# Single replacements in a nanobody against an ABM domain protein

The target was an ABM domain-containing protein from Gammaproteobacteria. Its binding site was made up of helices and nearby loops. All structures and outcomes described here are model predictions, and none was measured in an experiment.

Target sequence: MEQVIEMVSFKLIEGTSAQTYIAASEQSQAFVASQPGFLYRSLSHDAASDSWTDVVYWQDMEAAKKAGEQFKSHADCQPLMALIEPNSVDMRHQLIKMSSCNS

Starting nanobody (VHH): EVQLVESGGGLVQPGGSLRLSCAASGFTSDDGTWSWVRQAPGKGLEWVATIIESLGLIDYVDSVKGRFTISRDNAKKSLYLQMNSLRAEDTAVYYCAKKEFGWGGKSYRGQGTLVTVSS

Structure prediction before any mutation:
């Protein structure tokens, strides 16, 4: 089973500071980290476009899909989802063909 | 039905204080992103402050930091804005706002309360 990168790019709703979104993302981390097949997660921001990217590495595609289904309803993820502009989301899952990370 | 009703606005001298209240009714949950926004004469809406209790988060626009304090009282279903050291540039209609949690959560805003800071 090949590992999967999940890349979600988006903008925040009007009136949301970076500090607010980072706090919401951190609250969702306990849920995300508890999901079977979770490997790594990072949140990044591009100041030029004012866009955010949430990257999660999963052990396989099944792990990514299952976590995504439960993410939608989990209480710890609700504040996070409310802060994302729904029409701005670009989500991709890709098979990892090379990785240098062993830790 | 769902209502947000602001009160506490008025005329105050520079350096004075006011406390705004927002009574919320008809909501099925107290959870959400609670905010104050304001609109100065002839200007657009400006975000002022946000509280998200489930995150332990309170945040302010830079121009009001140290002068304004946002708070909630869940027992009274109320949102507050304590405004100290008021300046002429704080003159605006102040609105209470709520955004429900979850994907595409609904946004609500009250009718506003006028704050005038003038000598």
């Amino acid at each position: 089973m090949e590992q999967v990168i999940e890349m979600v790019s988006f903008k925040l709703i009007e009136g949301t500071s970076a500090q607010t979104y980072i706090a919401a993302s951190e609250q969702s981390q306990a849920f995300v980290a508890s999901q079977p097949g979770f490997l790594y997660r990072s949140l990044s921001h591009d100041a030029a476009s004012d866009s955010w990217t949430d990257v999660v590495y999963w052990q396989d595609m099944e792990a990514a899909k299952k976590a995504g289904e439960q993410f939608k309803s989990h209480a710890d993820c609700q504040p996070l989802m409310a802060l994302i502009e729904p029409n701005s989301v670009d989500m991709r899952h890709q098979l990892i063909k090379m990785s240098s990370c062993n830790s | 039905e769902v209502q947000l009703v602001e009160s506490g606005g008025g005329l105050v001298q520079p350096g004075g204080s006011l406390r705004l209240s927002c009574a919320a009714s008809g909501f099925t949950s107290d959870d959400g992103t609670w905010s104050w926004v304001r609109q100065a004469p002839g200007k657009g809406l400006e975000w002022v402050a946000t509280i998200i209790e489930s995150l332990g988060l309170i945040d302010y626009v830079d121009s009001v930091k140290g002068r304004f304090t946002i708070s909630r009282d869940n027992a009274k279903k109320s949102l507050y804005l304590q405004m100290n050291s008021l300046r002429a540039e704080d003159t605006a209609v102040y609105y209470c706002a709520k955004k429900e949690f979850g994907w595409g959560g609904k946004s609500y805003r009250g009718q506003g309360t006028l704050v005038t800071v003038s000598s």

Residues are numbered sequentially along each chain, not by an antibody scheme. The site drew on two stretches of the target, I13 to Q27 and Q78 to V89. Each round made one replacement in the nanobody and compared the variant with the reference, meaning the best design up to that point.

## Round 1: L55G

After L55G, the predicted affinity for the target was far lower. In the starting design, L55 in the CDR2 loop lay against target A23, A24, Q27 and P79, bridging both stretches of the site. The glycine variant could not be placed on the target with confidence, probably because it had no side chain to make that bridge.

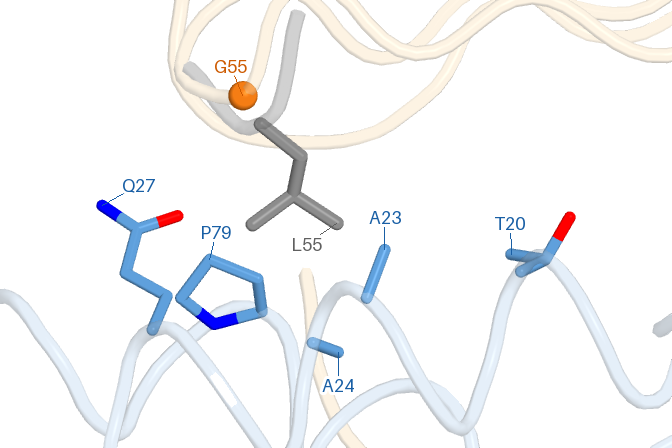
L55G laid onto the earlier pose, with the old side chain in gray, the new residue in orange, and target T20, A23, A24, Q27 and P79 in blue. Here and below, any dashes link polar atoms that lie close in one sampled model; the text goes by what most predictions agree on, which may be fewer bonds.

## Round 2: L57Q

The L57Q variant was predicted to gain affinity, and it became the reference. L57, also in CDR2, had simply rested on target T20. Glutamine lay against target Q19, T20 and A23 and hydrogen-bonded to Q19 and T20. Its amide likely suited these polar neighbors better than a hydrocarbon side chain did.

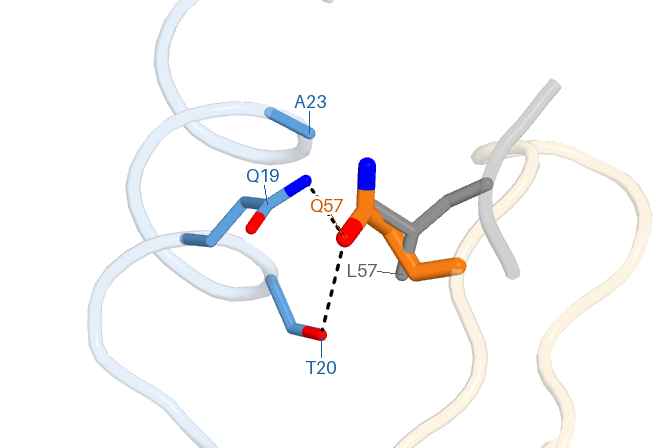
L57Q beside target Q19, T20 and A23.

## Round 3: Q57T

Per the model, Q57T probably boosted affinity, and T57 was carried forward. Threonine gave up glutamine's contacts with target Q19 and A23 but kept both the packing and the hydrogen bond at T20. The contacts alone do not explain the gain, though a short, branched side chain may lose less freedom on binding than a long, flexible one.

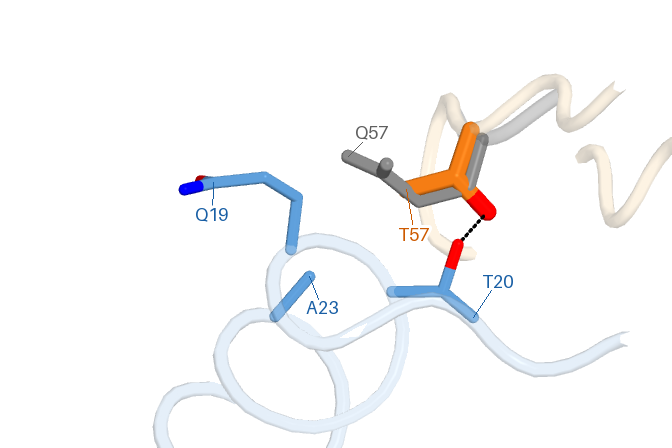
Q57T beside target Q19, T20 and A23.

## Round 4: F101D

Basically, F101D pushed predicted binding sharply downward. The ring of F101, in CDR3, had covered target Q78 and P79, whereas the aspartate variant had no reliable binding position. Aromatic rings pack well against proline, and a small charged group that is costly to remove from water was presumably a poor substitute.

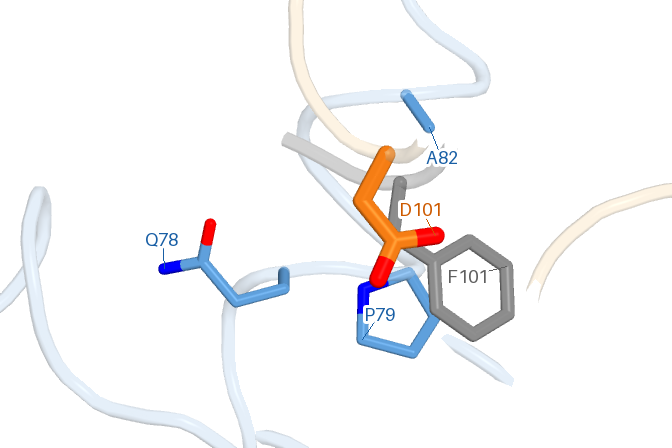
F101D laid onto the earlier pose, with target Q78, P79 and A82.

## Round 5: I52L

After I52L, the computed affinity was much lower. Both isomers touched target L83 from this CDR2 position, but contacts changed elsewhere. Nanobody F101 gained contact with target A82, while two hydrogen bonds involving the backbone disappeared, from nanobody S54 to target Q27 and from nanobody G102 to target Q78. Moving one side-chain branch may have altered how both loops sat.

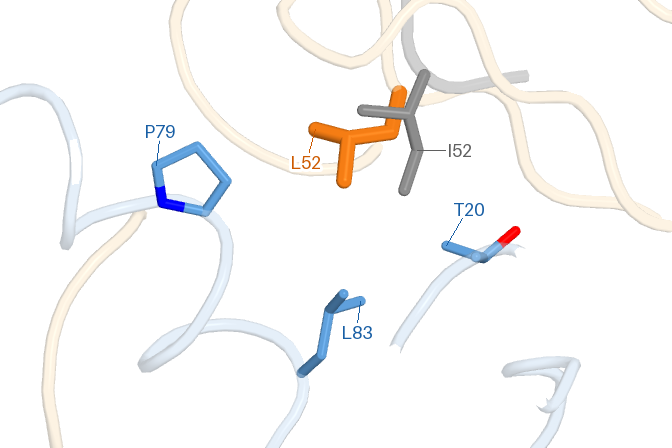
I52L with target T20, P79 and L83.

## Round 6: D59H

The D59H variant was expected to lose a great deal of affinity. D59 in CDR2 had hydrogen-bonded to target S17 and T20, whose hydroxyl groups are natural partners for a carboxylate. With histidine, the model found no convincing arrangement of the complex. The bulkier, largely neutral ring probably could not reproduce that pairing.

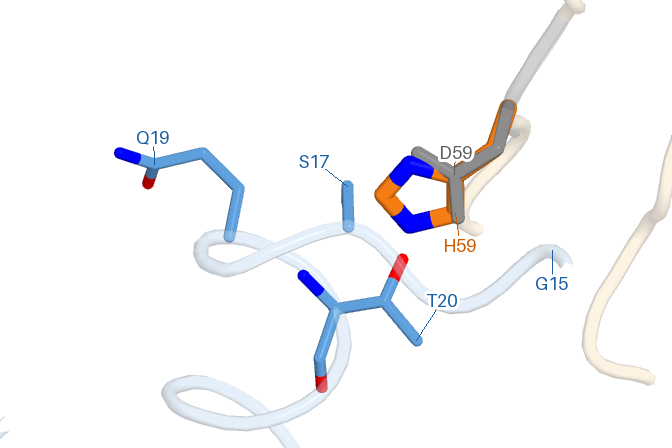
D59H laid onto the earlier pose, with target G15, S17, Q19 and T20.

## Round 7: G102D

Per the model, G102D probably lowered affinity by a wide margin. G102 in CDR3 had formed a backbone-to-backbone hydrogen bond with target Q78. Aspartate only grazed Q78, and the backbone hydrogen bond between nanobody S54 and target Q27 was also lost. Glycine allows backbone angles that other residues disfavor, and the loop may have relied on them.

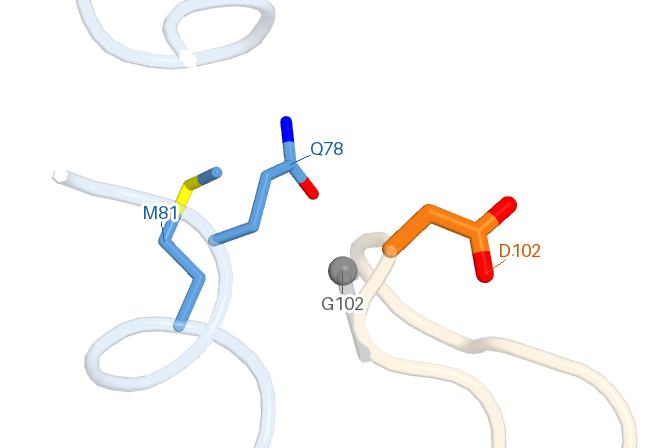
G102D near target Q78 and M81.

## Round 8: T33I

Basically, T33I pushed modelled binding strongly upward, and I33 joined T57 in the reference. T33 in CDR1 had scarcely reached target L83, whereas isoleucine settled against both A82 and L83. The better hydrophobic fit apparently outweighed the loss of a hydrogen bond from nanobody K99 to the backbone of target A82.

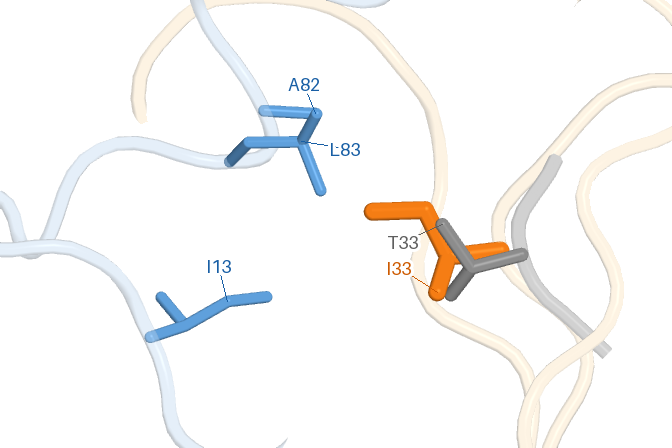
T33I with target I13, A82 and L83.

## Round 9: G102F

After G102F, the predicted affinity was lower. Phenylalanine only brushed target Q78 and lacked glycine's backbone hydrogen bond to it. Nanobody K99 gained contact with target A82, but the large new ring found almost nothing to lie against, so there seemed little to offset the missing bond.

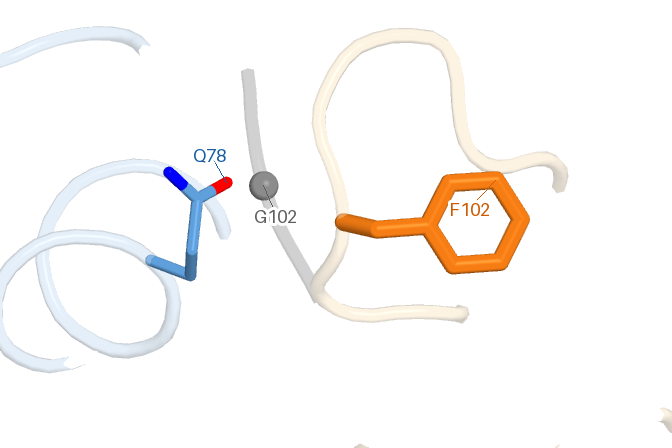
G102F near target Q78, with the old binder laid onto the new pose.

## Round 10: D59Q

The D59Q variant was predicted to lose much of its affinity. Like aspartate, glutamine hydrogen-bonded to target S17 and T20, and it added a bond to the S17 backbone and packing against T16, S17 and T20. These richer contacts do not explain the loss. Taken with D59H, the result suggested that aspartate's charge or short reach mattered.

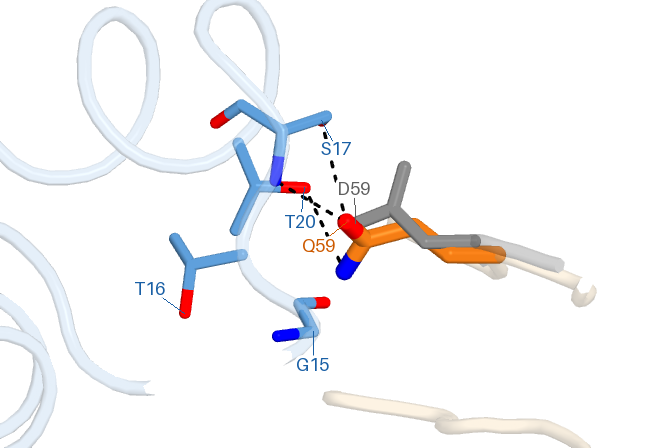
D59Q with target G15, T16, S17 and T20.

## Round 11: I33L

Per the model, I33L probably left affinity about the same, so the reference kept I33. Leucine held on to target L83 but lost isoleucine's contact with A82. This suggested that aliphatic packing on L83 was the more important of the two interactions.

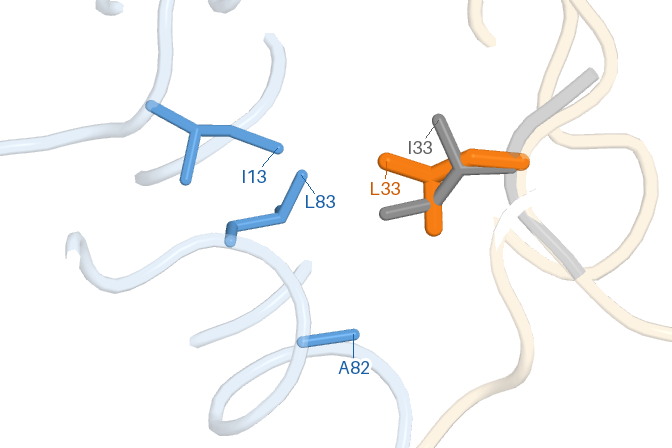
I33L with target I13, A82 and L83.

## Round 12: G102Y

Basically, G102Y pushed computed binding downward. Tyrosine made only glancing contact with target Q78 and A82, and the backbone hydrogen bond to Q78 was gone. As with phenylalanine, an aromatic ring seemed unable to make up for what glycine's backbone had provided.

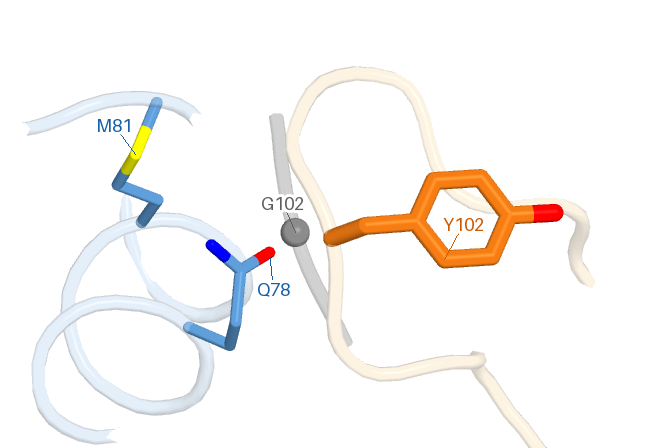
G102Y near target Q78 and M81.

## Round 13: K99W

After K99W, the expected affinity was far lower. K99 in CDR3 had leaned on target I13, as lysine's long hydrocarbon stem allows. The tryptophan variant had no dependable placement on the target. Its rigid rings may not have fitted where a slender chain did, although the loss of charge could also have contributed.

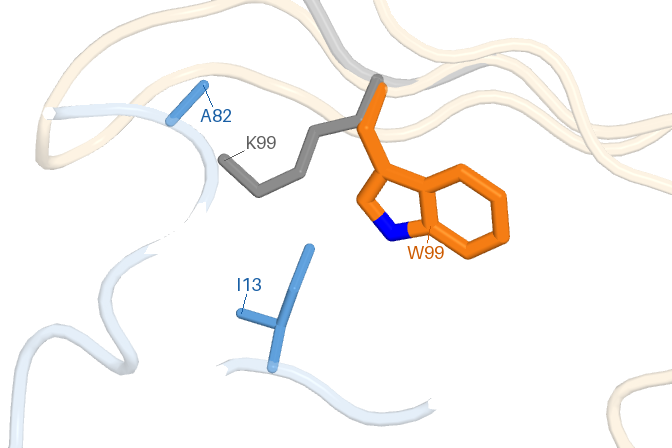
K99W laid onto the earlier pose, with target I13 and A82.

## Round 14: T57L

The T57L variant, which restored the starting residue, was predicted to lose affinity heavily. Leucine touched target Q19 and T20 but could not make threonine's hydrogen bond to T20. Nanobody framework residue W47 also lost contact with target E14. Both residues that outranked leucine here, glutamine and threonine, bonded to T20, which pointed to that bond as the useful feature.

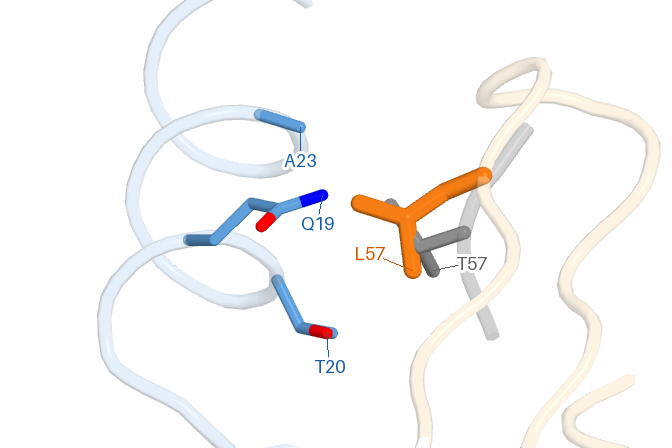
T57L beside target Q19, T20 and A23.

## Round 15: L55P

Per the model, L55P probably lowered affinity. Leucine had spanned target A24, Q27 and P79, while proline reached only A23 and A24. Nanobody S54 still hydrogen-bonded to target Q27, though no longer through the backbone. As with glycine, the shorter residue seemed unable to bridge the site, and proline may also have constrained the loop.

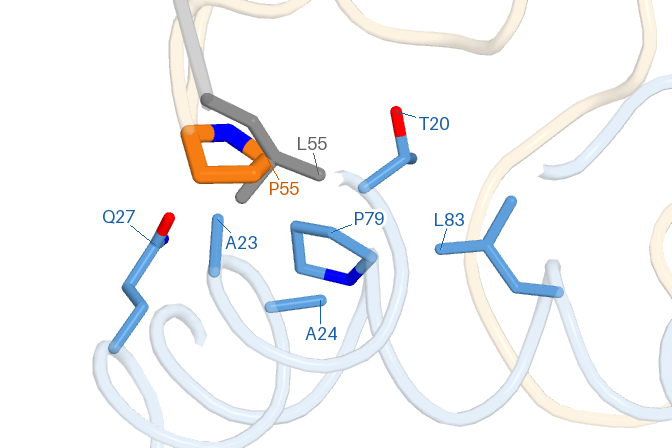
L55P with target T20, A23, A24, Q27, P79 and L83.

## Round 16: F101Q

Basically, F101Q pushed predicted binding downward. Glutamine lay against target Q78 and P79 just as phenylalanine had, and nanobody K99 regained its hydrogen bond to the backbone of target A82. The loss therefore probably reflected the quality of the packing, with a polar amide covering proline less well than an aromatic ring.

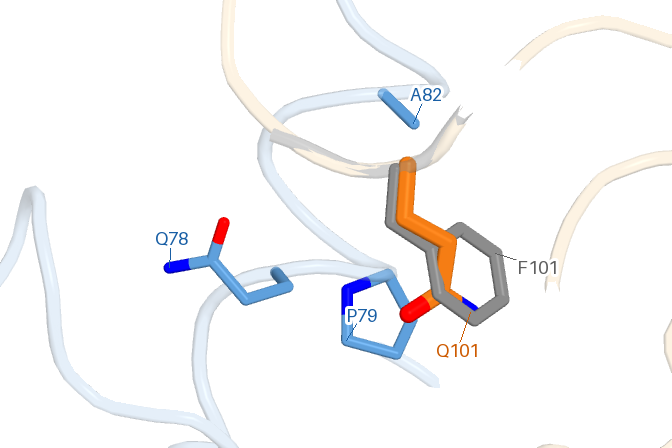
F101Q with target Q78, P79 and A82.

## Round 17: I33Y

After I33Y, the modelled affinity was much lower. Tyrosine kept the contact with target L83 and exchanged A82 for I13, while nanobody K99 picked up A82. These contacts give no clear cause. Since leucine was tolerated, the bulky ring or its polar tip may have been a poor fit for this hydrophobic spot.

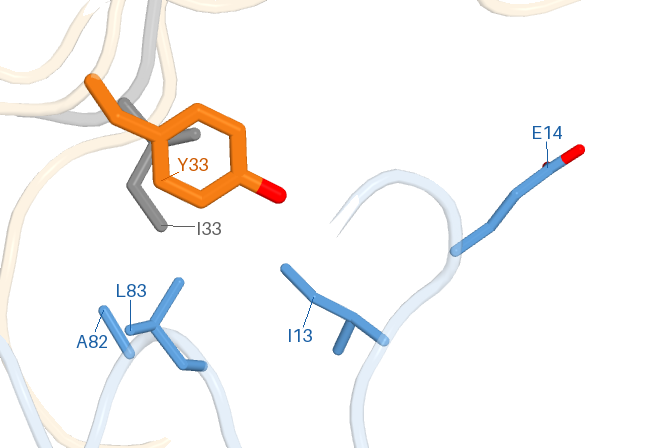
I33Y with target I13, E14, A82 and L83.

## Round 18: G102R

The G102R variant was expected to lose affinity. Arginine merely skimmed target Q78 and A82, without glycine's backbone hydrogen bond to Q78. Acidic, aromatic and basic replacements had all lost that bond, which suggested a backbone requirement more than a preference for any side-chain chemistry.

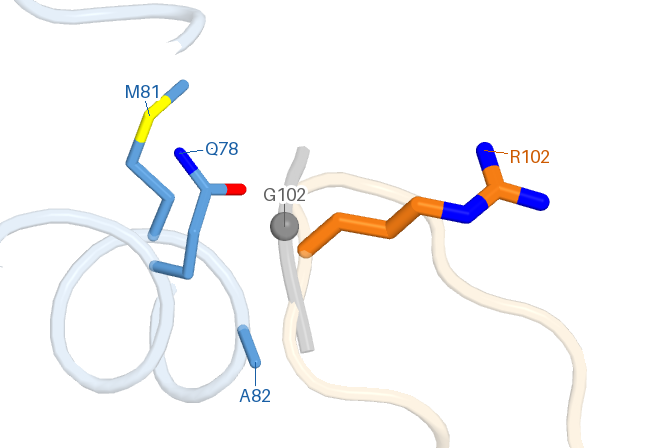
G102R near target Q78, M81 and A82.

## The final design

The best design was the reference established in round 8, which differed from the start by T33I+L57T. It was predicted to bind far better than the starting nanobody, and its interface was modelled with confidence.

Final sequence: EVQLVESGGGLVQPGGSLRLSCAASGFTSDDGIWSWVRQAPGKGLEWVATIIESLGTIDYVDSVKGRFTISRDNAKKSLYLQMNSLRAEDTAVYYCAKKEFGWGGKSYRGQGTLVTVSS

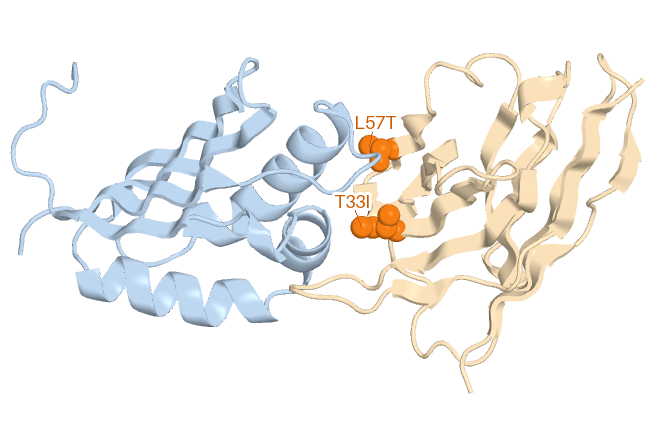
The whole final complex, with the target in pale blue, the nanobody in pale orange and the side chains changed by T33I+L57T as orange spheres.

## What this target wants from a binder

Around target P79, A82 and L83, the predictions favor hydrophobic side chains of a particular shape. On the nanobody, that means isoleucine or leucine at 33, isoleucine at 52, leucine at 55 to bridge the site, and phenylalanine at 101. They disfavor threonine or tyrosine at 33, leucine at 52, glycine or proline at 55, and polar residues at 101.

Opposite target S17 and T20, they favor short hydrogen-bonding side chains, threonine at 57 and aspartate at 59. Glutamine touched more of the target at either position yet ranked below them. Leucine at 57 and histidine at 59 are also disfavored.

In CDR3, they favor lysine over tryptophan at 99, and glycine at 102 with its backbone bond to target Q78. The rest of the modelled interface came from nanobody W47 on target E14 and G15, nanobody S54 on target Q27, and nanobody W103 on target M81, I84, P86 and V89. Those positions were never varied, so their side-chain preferences remain untested.